# A nanobody interface on DNA polymerase III subunit epsilon

This site on DNA polymerase III subunit epsilon poses a mixed chemical problem. Aromatic and aliphatic side chains on its helices and loops lie beside a strand offering backbone hydrogen bonds, with charged residues scattered around them. A binder has to cover the nonpolar surface while satisfying the polar groups it buries. Every structure and effect described here is computed, not measured.

Target sequence: MKRIIFLDVETTGLFVEHGDRIIEIGCVEVINGHLTGRVFHSYFNPEVKITQGAFNVHGIKDDFLLLKPMFYEKINEFIGFINNSTIIAHNAKFDINFINKEIYLTNFKIKKIQNYANILDSLLLFRKLYPRKKNNLNDLCLKFNLIKNKKRIHGALNDAFLLAVLIIKTGFIEKDFCIEI

Starting nanobody: QVQLVESGGGLVQPGGSLRLSCAASGFTFSTAIMGWFRQDPGKEREFVAALDNGDIAKAYADSVKGRFTISRDNAKNTLYLQMNNPKPEDTAVYYCARWGDASRNSPYGTYAYWGQGTQVTVSS

Backbone model:
């Protein structure tokens, strides 16, 4: 049984080292190449302001987040969801660095996410397959007819779903060998 | 006050067709990922199909792929399941579901909102 969690995050900005924080996590479960319908989805109060650049991408306003839980309120639920899985994220270093920073800020007894799940990066996979093409999620989804708009509001759960459909449609989930790489 | 109301169920002959509808209210339909699930008595609900917030990115269970089509009309806040060439094993209660929840109180691993279901019976 191969349990895959497609994951995406939205953040206050691009740089965890400059104090940017997670504002949304979305996860979509796939078992043996099939969506199960189970998801993890949460918004978070980041306690810092959202940069204009990040707002332009996801459209999430600071006041929407004021009453959302802190990451520490959801950390055990999140870890329980992703435990004993393979996480696939597009440009996974970005998502993993942010998640590991949030874990560190919450409780040092909770280990880095890599201790609970294997991490695969679909951007690196597509770069190997299409080395001279743009391989960001939007361009890939346009190429495979999964979105119709160049302009769209990003959400972590929708982007995780799009990534899941993209990987399933291209056949990588159906080939256990490709997922194991 | 999220509400999902399924309709269009009933008796269908094998090889015929049936279209299920799900009228949605109480949330911004056009931003939600939506899905169809089904349940036989005594079994867990089974994933049938899911659709992104547009009408493009779709996923299907292998058992229905090529026969069923999920779609949405965001102007009418309605989700559809077109069931072509149904088989007796497609007999079930079909549920419309909204994936995820923007509220802080959504439980982990649940479909935040479900309809009451609509019975589909495929005669043998």
């Amino acid at each position: 049984m191969k349990r895959i969690i497609f994951l995406d995050v939205e953040t206050t900005g691009l740089f965890v080292e400059h104090g940017d924080r997670i504002i949304e996590i979305g996860c979509v479960e796939v078992i043996n190449g099939h969506l199960t319908g189970r998801v993890f989805h949460s918004y978070f109060n980041p306690e810092v302001k959202i940069t204009q650049g990040a707002f332009n991408v996801h459209g999430i306003k600071d006041d929407f987040l004021l009453l959302k839980p802190m990451f520490y309120e959801k950390i055990n639920e999140f870890i329980g969801f992703i435990n004993n899985s393979t996480i696939i994220a597009h440009n996974a270093k970005f998502d993993i660095n942010f998640i590991n920073k949030e874990i560190y800020l919450t409780n040092f007894k909770i280990k880095k996410i890599q201790n609970y799940a294997n991490i695969l990066d679909s951007l690196l996979l597509f770069r190997k397959l299409y080395p001279r093409k743009k391989n960001n999620l939007n361009d890939l989804c346009l190429k495979f007819n999964l979105i119709k708009n160049k302009k769209r509001i990003h959400g972590a759960l929708n982007d995780a779903f799009l990534l899941a459909v993209l990987i399933i449609k291209t056949g990588f989930i159906e080939k256990d060998f490709c997922i194991e790489i | 006050q999220v509400q999902l109301v399924e309709s269009g169920g009933g008796l269908v002959q094998p090889g015929g067709s049936l279209r299920l509808s799900c009228a949605a209210s109480g949330f911004t339909f056009s931003t939600a990922i939506m899905g169809w699930f089904r349940q036989d008595p005594g079994k867990e609900r089974e994933f049938v199909a899911a659709l992104d917030n547009g009408d493009i990115a779709k996923a299907y269970a292998d058992s229905v792929k090529g026969r069923f089509t999920i779609s949405r009309d965001n102007a009418k806040n309605t989700l559809y399941l077109q069931m072509n060439n149904p088989k007796p094993e497609d007999t079930a209660v079909y549920y419309c579901a909204r994936w995820g929840d923007a509220s802080r109180n959504s439980p982990y691993g649940t479909y935040a909102y479900w309809g009451q279901g609509t019975q589909v019976t495929v005669s043998s």

Numbering is sequential along each chain and follows no antibody scheme. At the start, the binder's CDR1 and CDR2 meet around target Phe161, CDR2 reaches the target's Leu146 loop, and CDR3 follows the strand from target Val39 to His41. Each round modifies the incumbent, the best design so far, and is compared with it.

## Around target Phe161 and Leu35

Round 1 tests A50K/Y111V, and the interface is predicted to bind far worse. In the incumbent, binder Ala50 rests on target Phe161 and binder Tyr111 on target Gly37. The variant has no reliable pose. A long, charged lysine plausibly fits badly where a methyl group meets an aromatic ring, but the two substitutions cannot be separated.

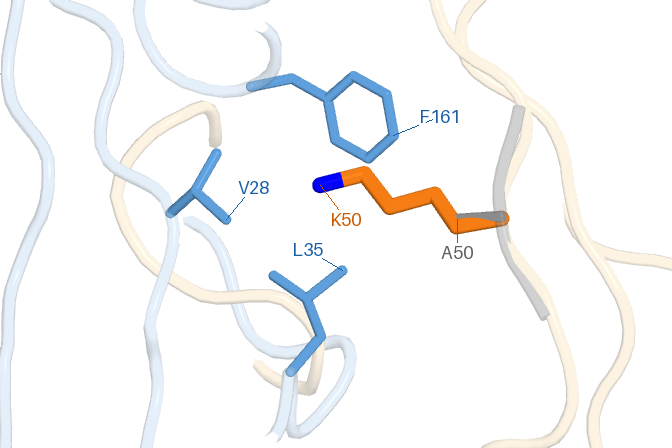
A50K, overlaid on the earlier pose near target Val28, Leu35 and Phe161, with the old side chain gray, the new one orange and target residues blue. In every panel, a dashed line is a polar contact in that particular model; the discussion ignores those that don't recur across predictions.

Round 2 examines A59W/S103T/Y108K/Y111E, and the computed result is a large loss. Binder Ala59 starts against target Leu35, and Ser103 grazes target Lys68. Binder Tyr108 covers target Phe40 and Glu77, while Tyr111 meets Gly37. No dependable pose emerges afterward, so crowding by tryptophan and the exchange of aromatic rings for charges are only candidate explanations.

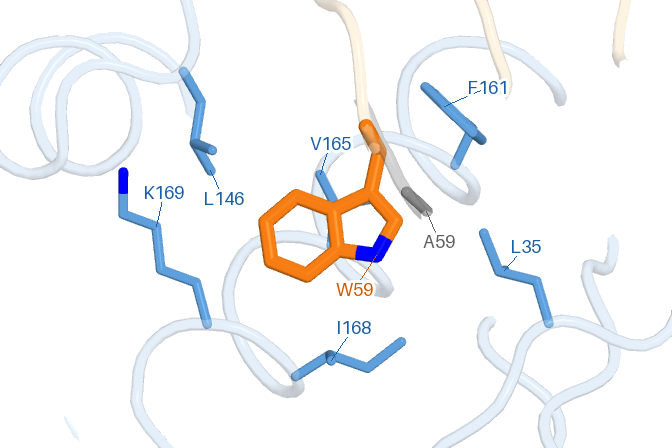
A59W among target Leu35, Leu146, Phe161, Val165, Ile168 and Lys169.

In round 3, L51M has no appreciable predicted effect on binding. Leucine and methionine at this binder position both just brush target Phe161, so a flexible side chain of similar size seems to change little. The starting design remains the incumbent.

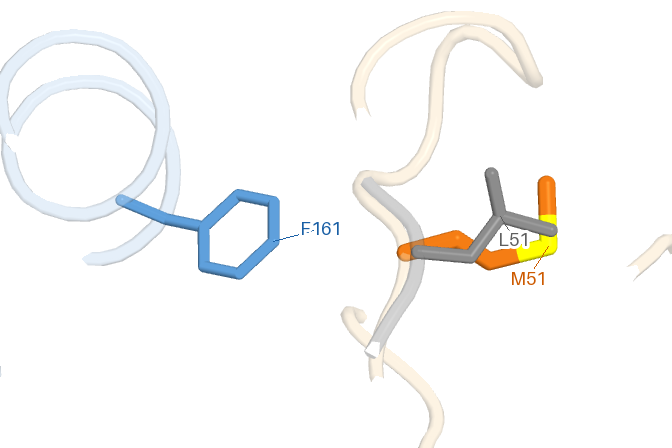
L51M beside target Phe161.

Round 4's D52A variant is predicted to be a stronger binder than the incumbent. Binder residue 52 lies against target Phe161 before and after, but a methyl group replaces a carboxylate that is probably costly to strip of water beside a nonpolar ring. Binder Asn53 also gains a hydrogen bond to target Asn158, and binder Tyr108 picks up target Arg38. D52A is carried forward.

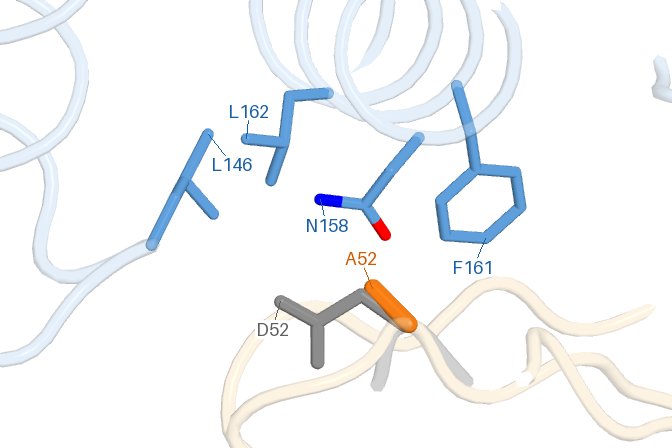
D52A with target Leu146, Asn158, Phe161 and Leu162.

Introducing A52Y/I56Y in round 5 is expected to lower binding sharply. Binder Tyr52 still meets target Phe161, while Tyr56 keeps target Leu146 and Lys148 but loses Ile147. The pose shifts, bringing binder Thr110 onto target Phe40 and His41 and pulling binder Ile33 and Asn53 off target Asn158. The added bulk may be more than this face can accommodate.

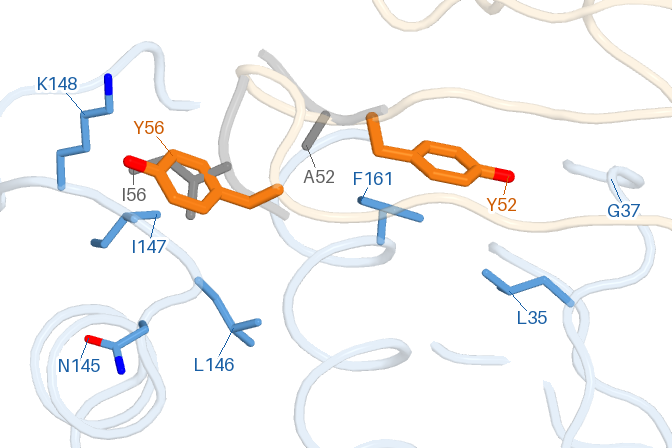
A52Y/I56Y near the target's Asn145 to Lys148 loop, Leu35 and Phe161.

With A52G/I56M/A57S/A59L in round 6, the modelled interface binds much worse. Binder Gly52 nearly loses target Phe161, and Ser57 holds target Leu146 more loosely than alanine does. Binder Met56 extends to target Asn145, while Leu59 trades Phe161 for Val165, Ile168 and Lys169. The bond from binder Asn53's side chain to target Asn158 disappears. The new peripheral contacts apparently cannot make up for a looser center.

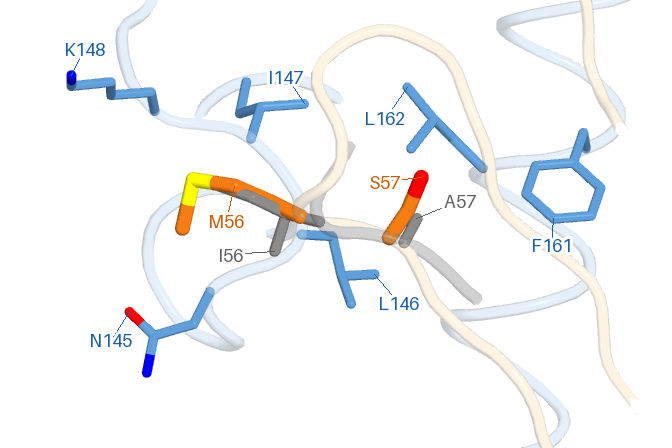
I56M and A57S with target Asn145 to Lys148, Phe161 and Leu162.

Round 7 looks at L51F/G100R, and the prediction is a large loss relative to the incumbent. Binder Leu51 only skims target Phe161, as Gly100 does target His41 and Leu157, yet the variant yields no trustworthy pose. Either position may lack room for a larger residue, and glycine may also permit a backbone shape that CDR3 needs.

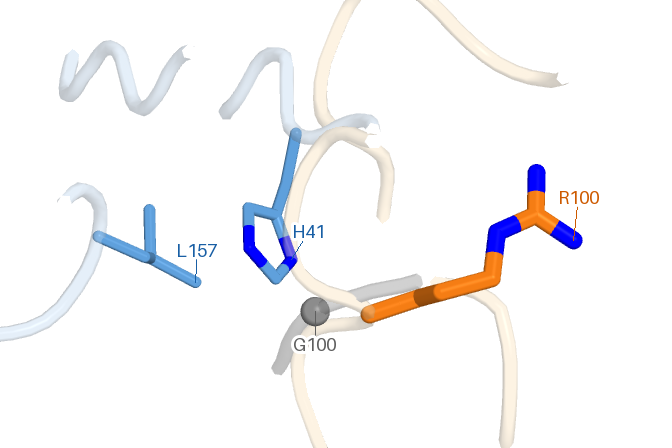
G100R, overlaid on the earlier pose, near target His41 and Leu157.

## CDR3 and the target strand

In round 8, the predicted effect of W99F/D101E is unfavorable. Binder Trp99 spans target Gly37, Val39 and Phe161, whereas the smaller phenylalanine reaches only Val39. Binder residue 101 keeps its backbone hydrogen bond to target His41. The reduced aromatic coverage is the likelier cause, though it is not isolated.

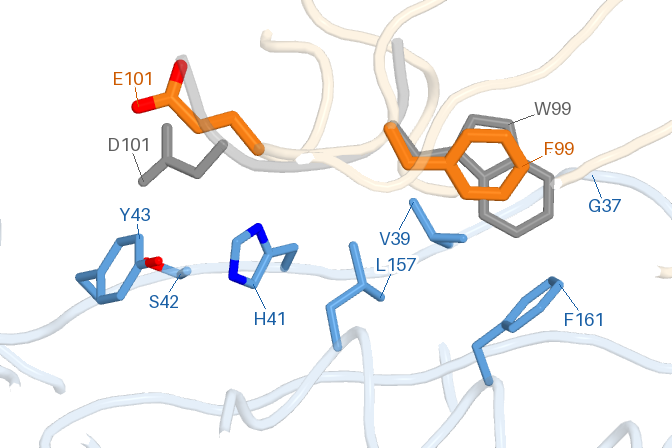
W99F/D101E with target Gly37, Val39, His41, Tyr43 and Phe161.

The Y111M variant in round 9 is about equal to the incumbent in predicted binding. Binder Tyr111 by now has no persistent target contact, and methionine only grazes target Gly37 and Val39. The ring appears dispensable, and the substitution is not kept.

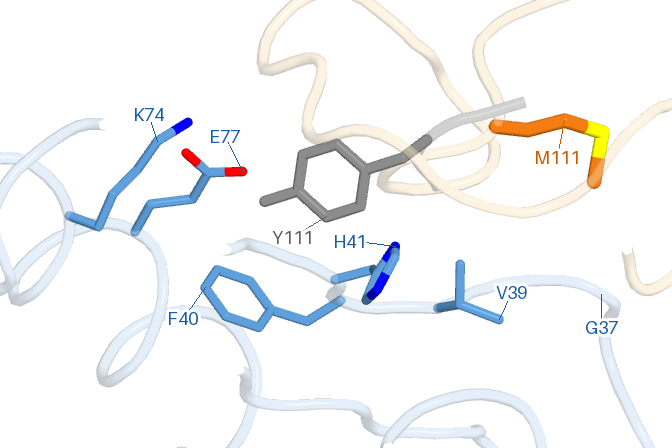
Y111M near target Gly37, Val39, Phe40 and His41.

Introducing D101E/Y111N in round 10 is predicted to raise binding. Binder Glu101 retains the backbone bond to target His41 and, being a methylene longer than aspartate, now lies against target Tyr43 and forms a salt bridge with Lys68. Binder residue 111 has no lasting contact before or after, and Tyr108 leaves target Arg38. The contacts point to glutamate, although it makes no such bridge in round 8 and is never tested alone. Both substitutions enter the incumbent.

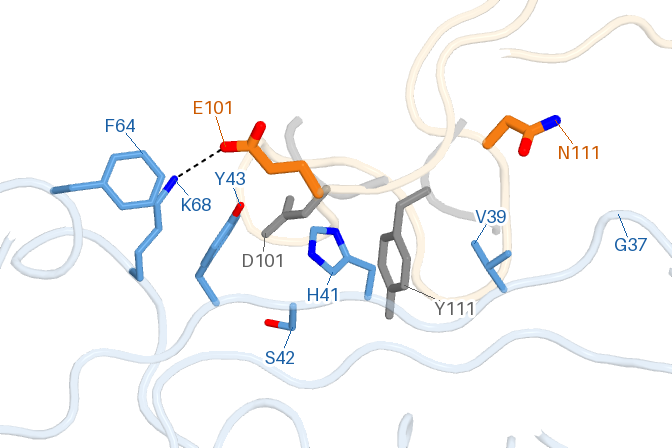
D101E/Y111N with target Val39, His41, Tyr43 and Lys68.

For S103V in round 11, the computed interface binds about as well as before. Neither serine nor valine at this binder position stays in touch with the target, so the extra nonpolar surface presumably has nothing to meet. Serine stays.

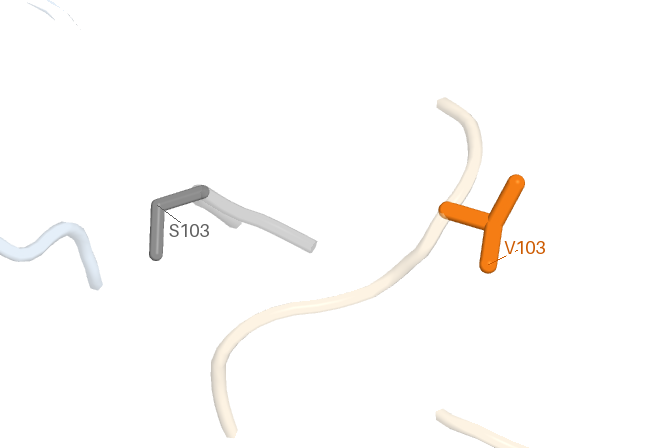
S103V, with the old binder overlaid on the new pose and no target residue close enough to draw.

Round 12 examines L51F/Y108H, and the result is a steep predicted loss. Binder residue 51 gives up its light touch on target Phe161, while residue 108 goes from no stable contact to brushing target Glu77. Binder Asn111 gains target Val39, but binder Phe47 leaves target Gly37 and Ala59 leaves Leu35. The small local changes explain little. As in round 7, Phe51 may disturb the support beneath CDR2.

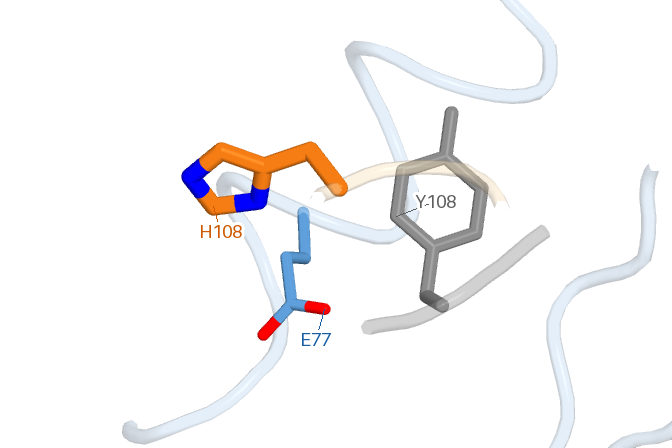
Y108H near target Glu77, with the old binder overlaid on the new pose.

## The target loop from Asn145 to Lys148

In round 13, the computed effect of I56N/G100L is strongly unfavorable. Binder Ile56 lies along this whole loop, whereas asparagine bonds to the backbone of target Asn145 but loses Ile147. Binder Leu100 lacks even glycine's faint contacts, and neighboring Glu101 loses its backbone bond to target His41. Hydrogen bonds gained elsewhere seem not to compensate for poorer loop packing and a disturbed CDR3.

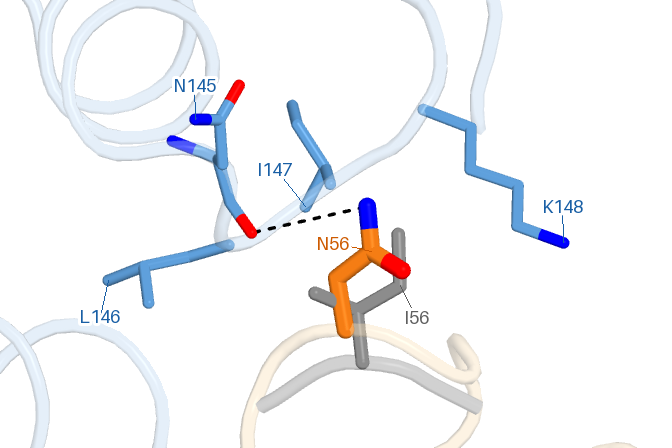
I56N against target Asn145, Leu146, Ile147 and Lys148.

Round 14's I56G/W99F variant is predicted to be a much weaker binder. Without a side chain, binder residue 56 retains only a faint contact with target Leu146. Binder Phe99 keeps target Gly37 and Val39 but exchanges Phe161 for Leu35, and the framework contacts rearrange. Both substitutions remove nonpolar surface, so either could contribute.

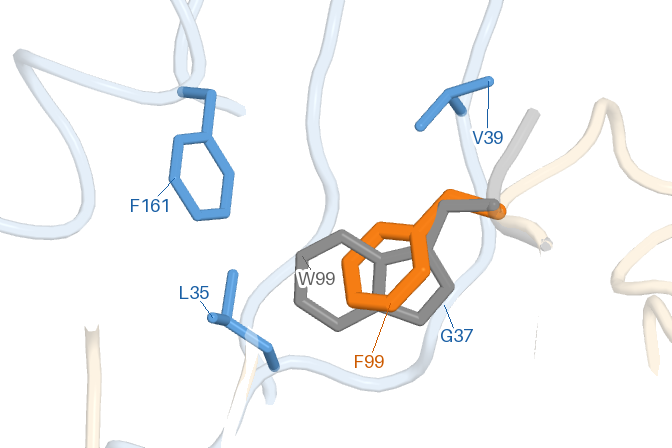
W99F with target Leu35, Gly37, Val39 and Phe161, the old binder overlaid on the new pose.

## CDR1 and the flanks of CDR3

Introducing I33L/R104Y in round 15 is expected to raise binding. Binder Leu33 keeps isoleucine's contacts with target Leu157 and Phe161 but releases Asn158, which now bonds to the backbone of binder Thr31. Binder residue 104 goes from no regular contact to grazing target Glu77. Binder Trp99 leaves Phe161 and gains a hydrogen bond to the target's Gly37 backbone. The benefit may come from this resettling, and both substitutions are kept.

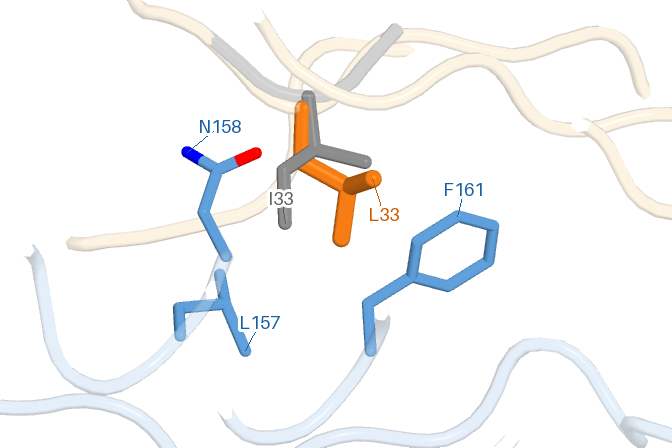
I33L against target Leu157, Asn158 and Phe161.

For T31R/A32Y/D55G/T110I in round 16, the interface is predicted to bind better. Binder Arg31 gives up threonine's backbone bond to target Asn158, but lies along target Ile153 and bonds to the backbones of His58 and His154, a reach that suits arginine's long chain and polar tip. Binder Tyr32 bonds to target Tyr43, where alanine only skims Asn158. Binder residue 55 stays clear of the target, Ile110 loses threonine's bond to target Gly37, and Asn53 regains its bond to target Asn158. CDR1 is the likeliest source of the gain, though all four substitutions advance together.

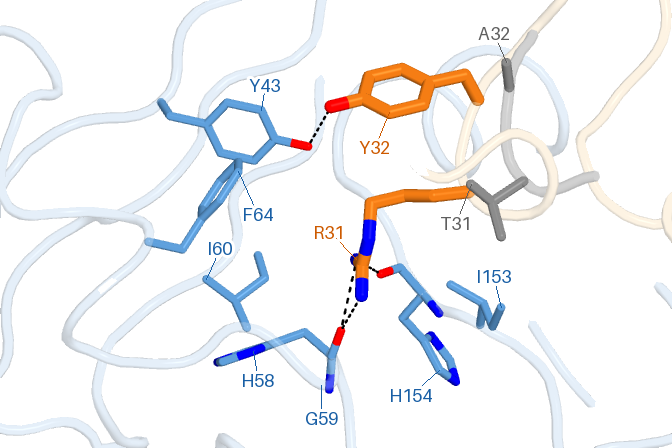
T31R and A32Y with target Tyr43, His58, Ile153 and His154.

Round 17 examines Y104F/G109L, and the predicted result is parity with the incumbent. Binder Phe104 settles onto target Glu77 and Phe81, where tyrosine only brushes Glu77. Binder residue 109 just grazes target Arg38 either way. The added packing brings no evident benefit, and neither substitution is retained.

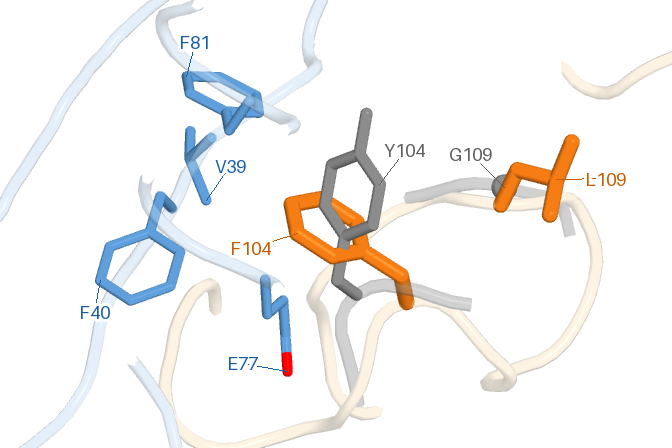
Y104F/G109L near target Val39, Phe40, Glu77 and Phe81.

## The assembled interface

The best design comes from round 16 and carries T31R/A32Y/I33L/D52A/D55G/D101E/R104Y/T110I/Y111N. It is predicted to bind far better than the start, with a confidently modelled interface.

Final nanobody: QVQLVESGGGLVQPGGSLRLSCAASGFTFSRYLMGWFRQDPGKEREFVAALANGGIAKAYADSVKGRFTISRDNAKNTLYLQMNNPKPEDTAVYYCARWGEASYNSPYGINAYWGQGTQVTVSS

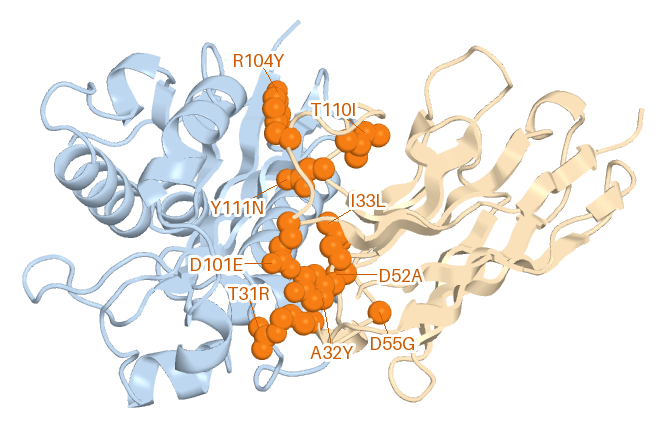
The final complex, with the target pale blue, the binder pale orange and side chains that differ from the start as orange spheres.

## What the target asks of a binder

The predictions favor a close, nonpolar fit around target Phe161, supplied by alanines at binder positions 50, 52 and 59 and leucine at 33. Ala52 in place of aspartate is the only gain traced to a single substitution. Binder Ile56 suits the target's Leu146 loop, and Trp99 covers target Val39 while bonding to the Gly37 backbone. Framework Phe37 and Phe47 lie against the target's Leu35 to Gly37 loop.

Around this core, the predictions favor polar groups that reach specific partners. Binder Glu101 meets target His41, Tyr43 and Lys68, Tyr32 meets target Tyr43, Asn53 meets target Asn158, and Arg31 meets the backbones of target His58 and His154.

The choices to avoid are charge or bulk against target Phe161, phenylalanine at binder position 51, and replacement of binder Ile56, Trp99 or Gly100, though most of these warnings rest on combined substitutions. Added nonpolar surface at binder positions 103 and 109 shows no predicted benefit.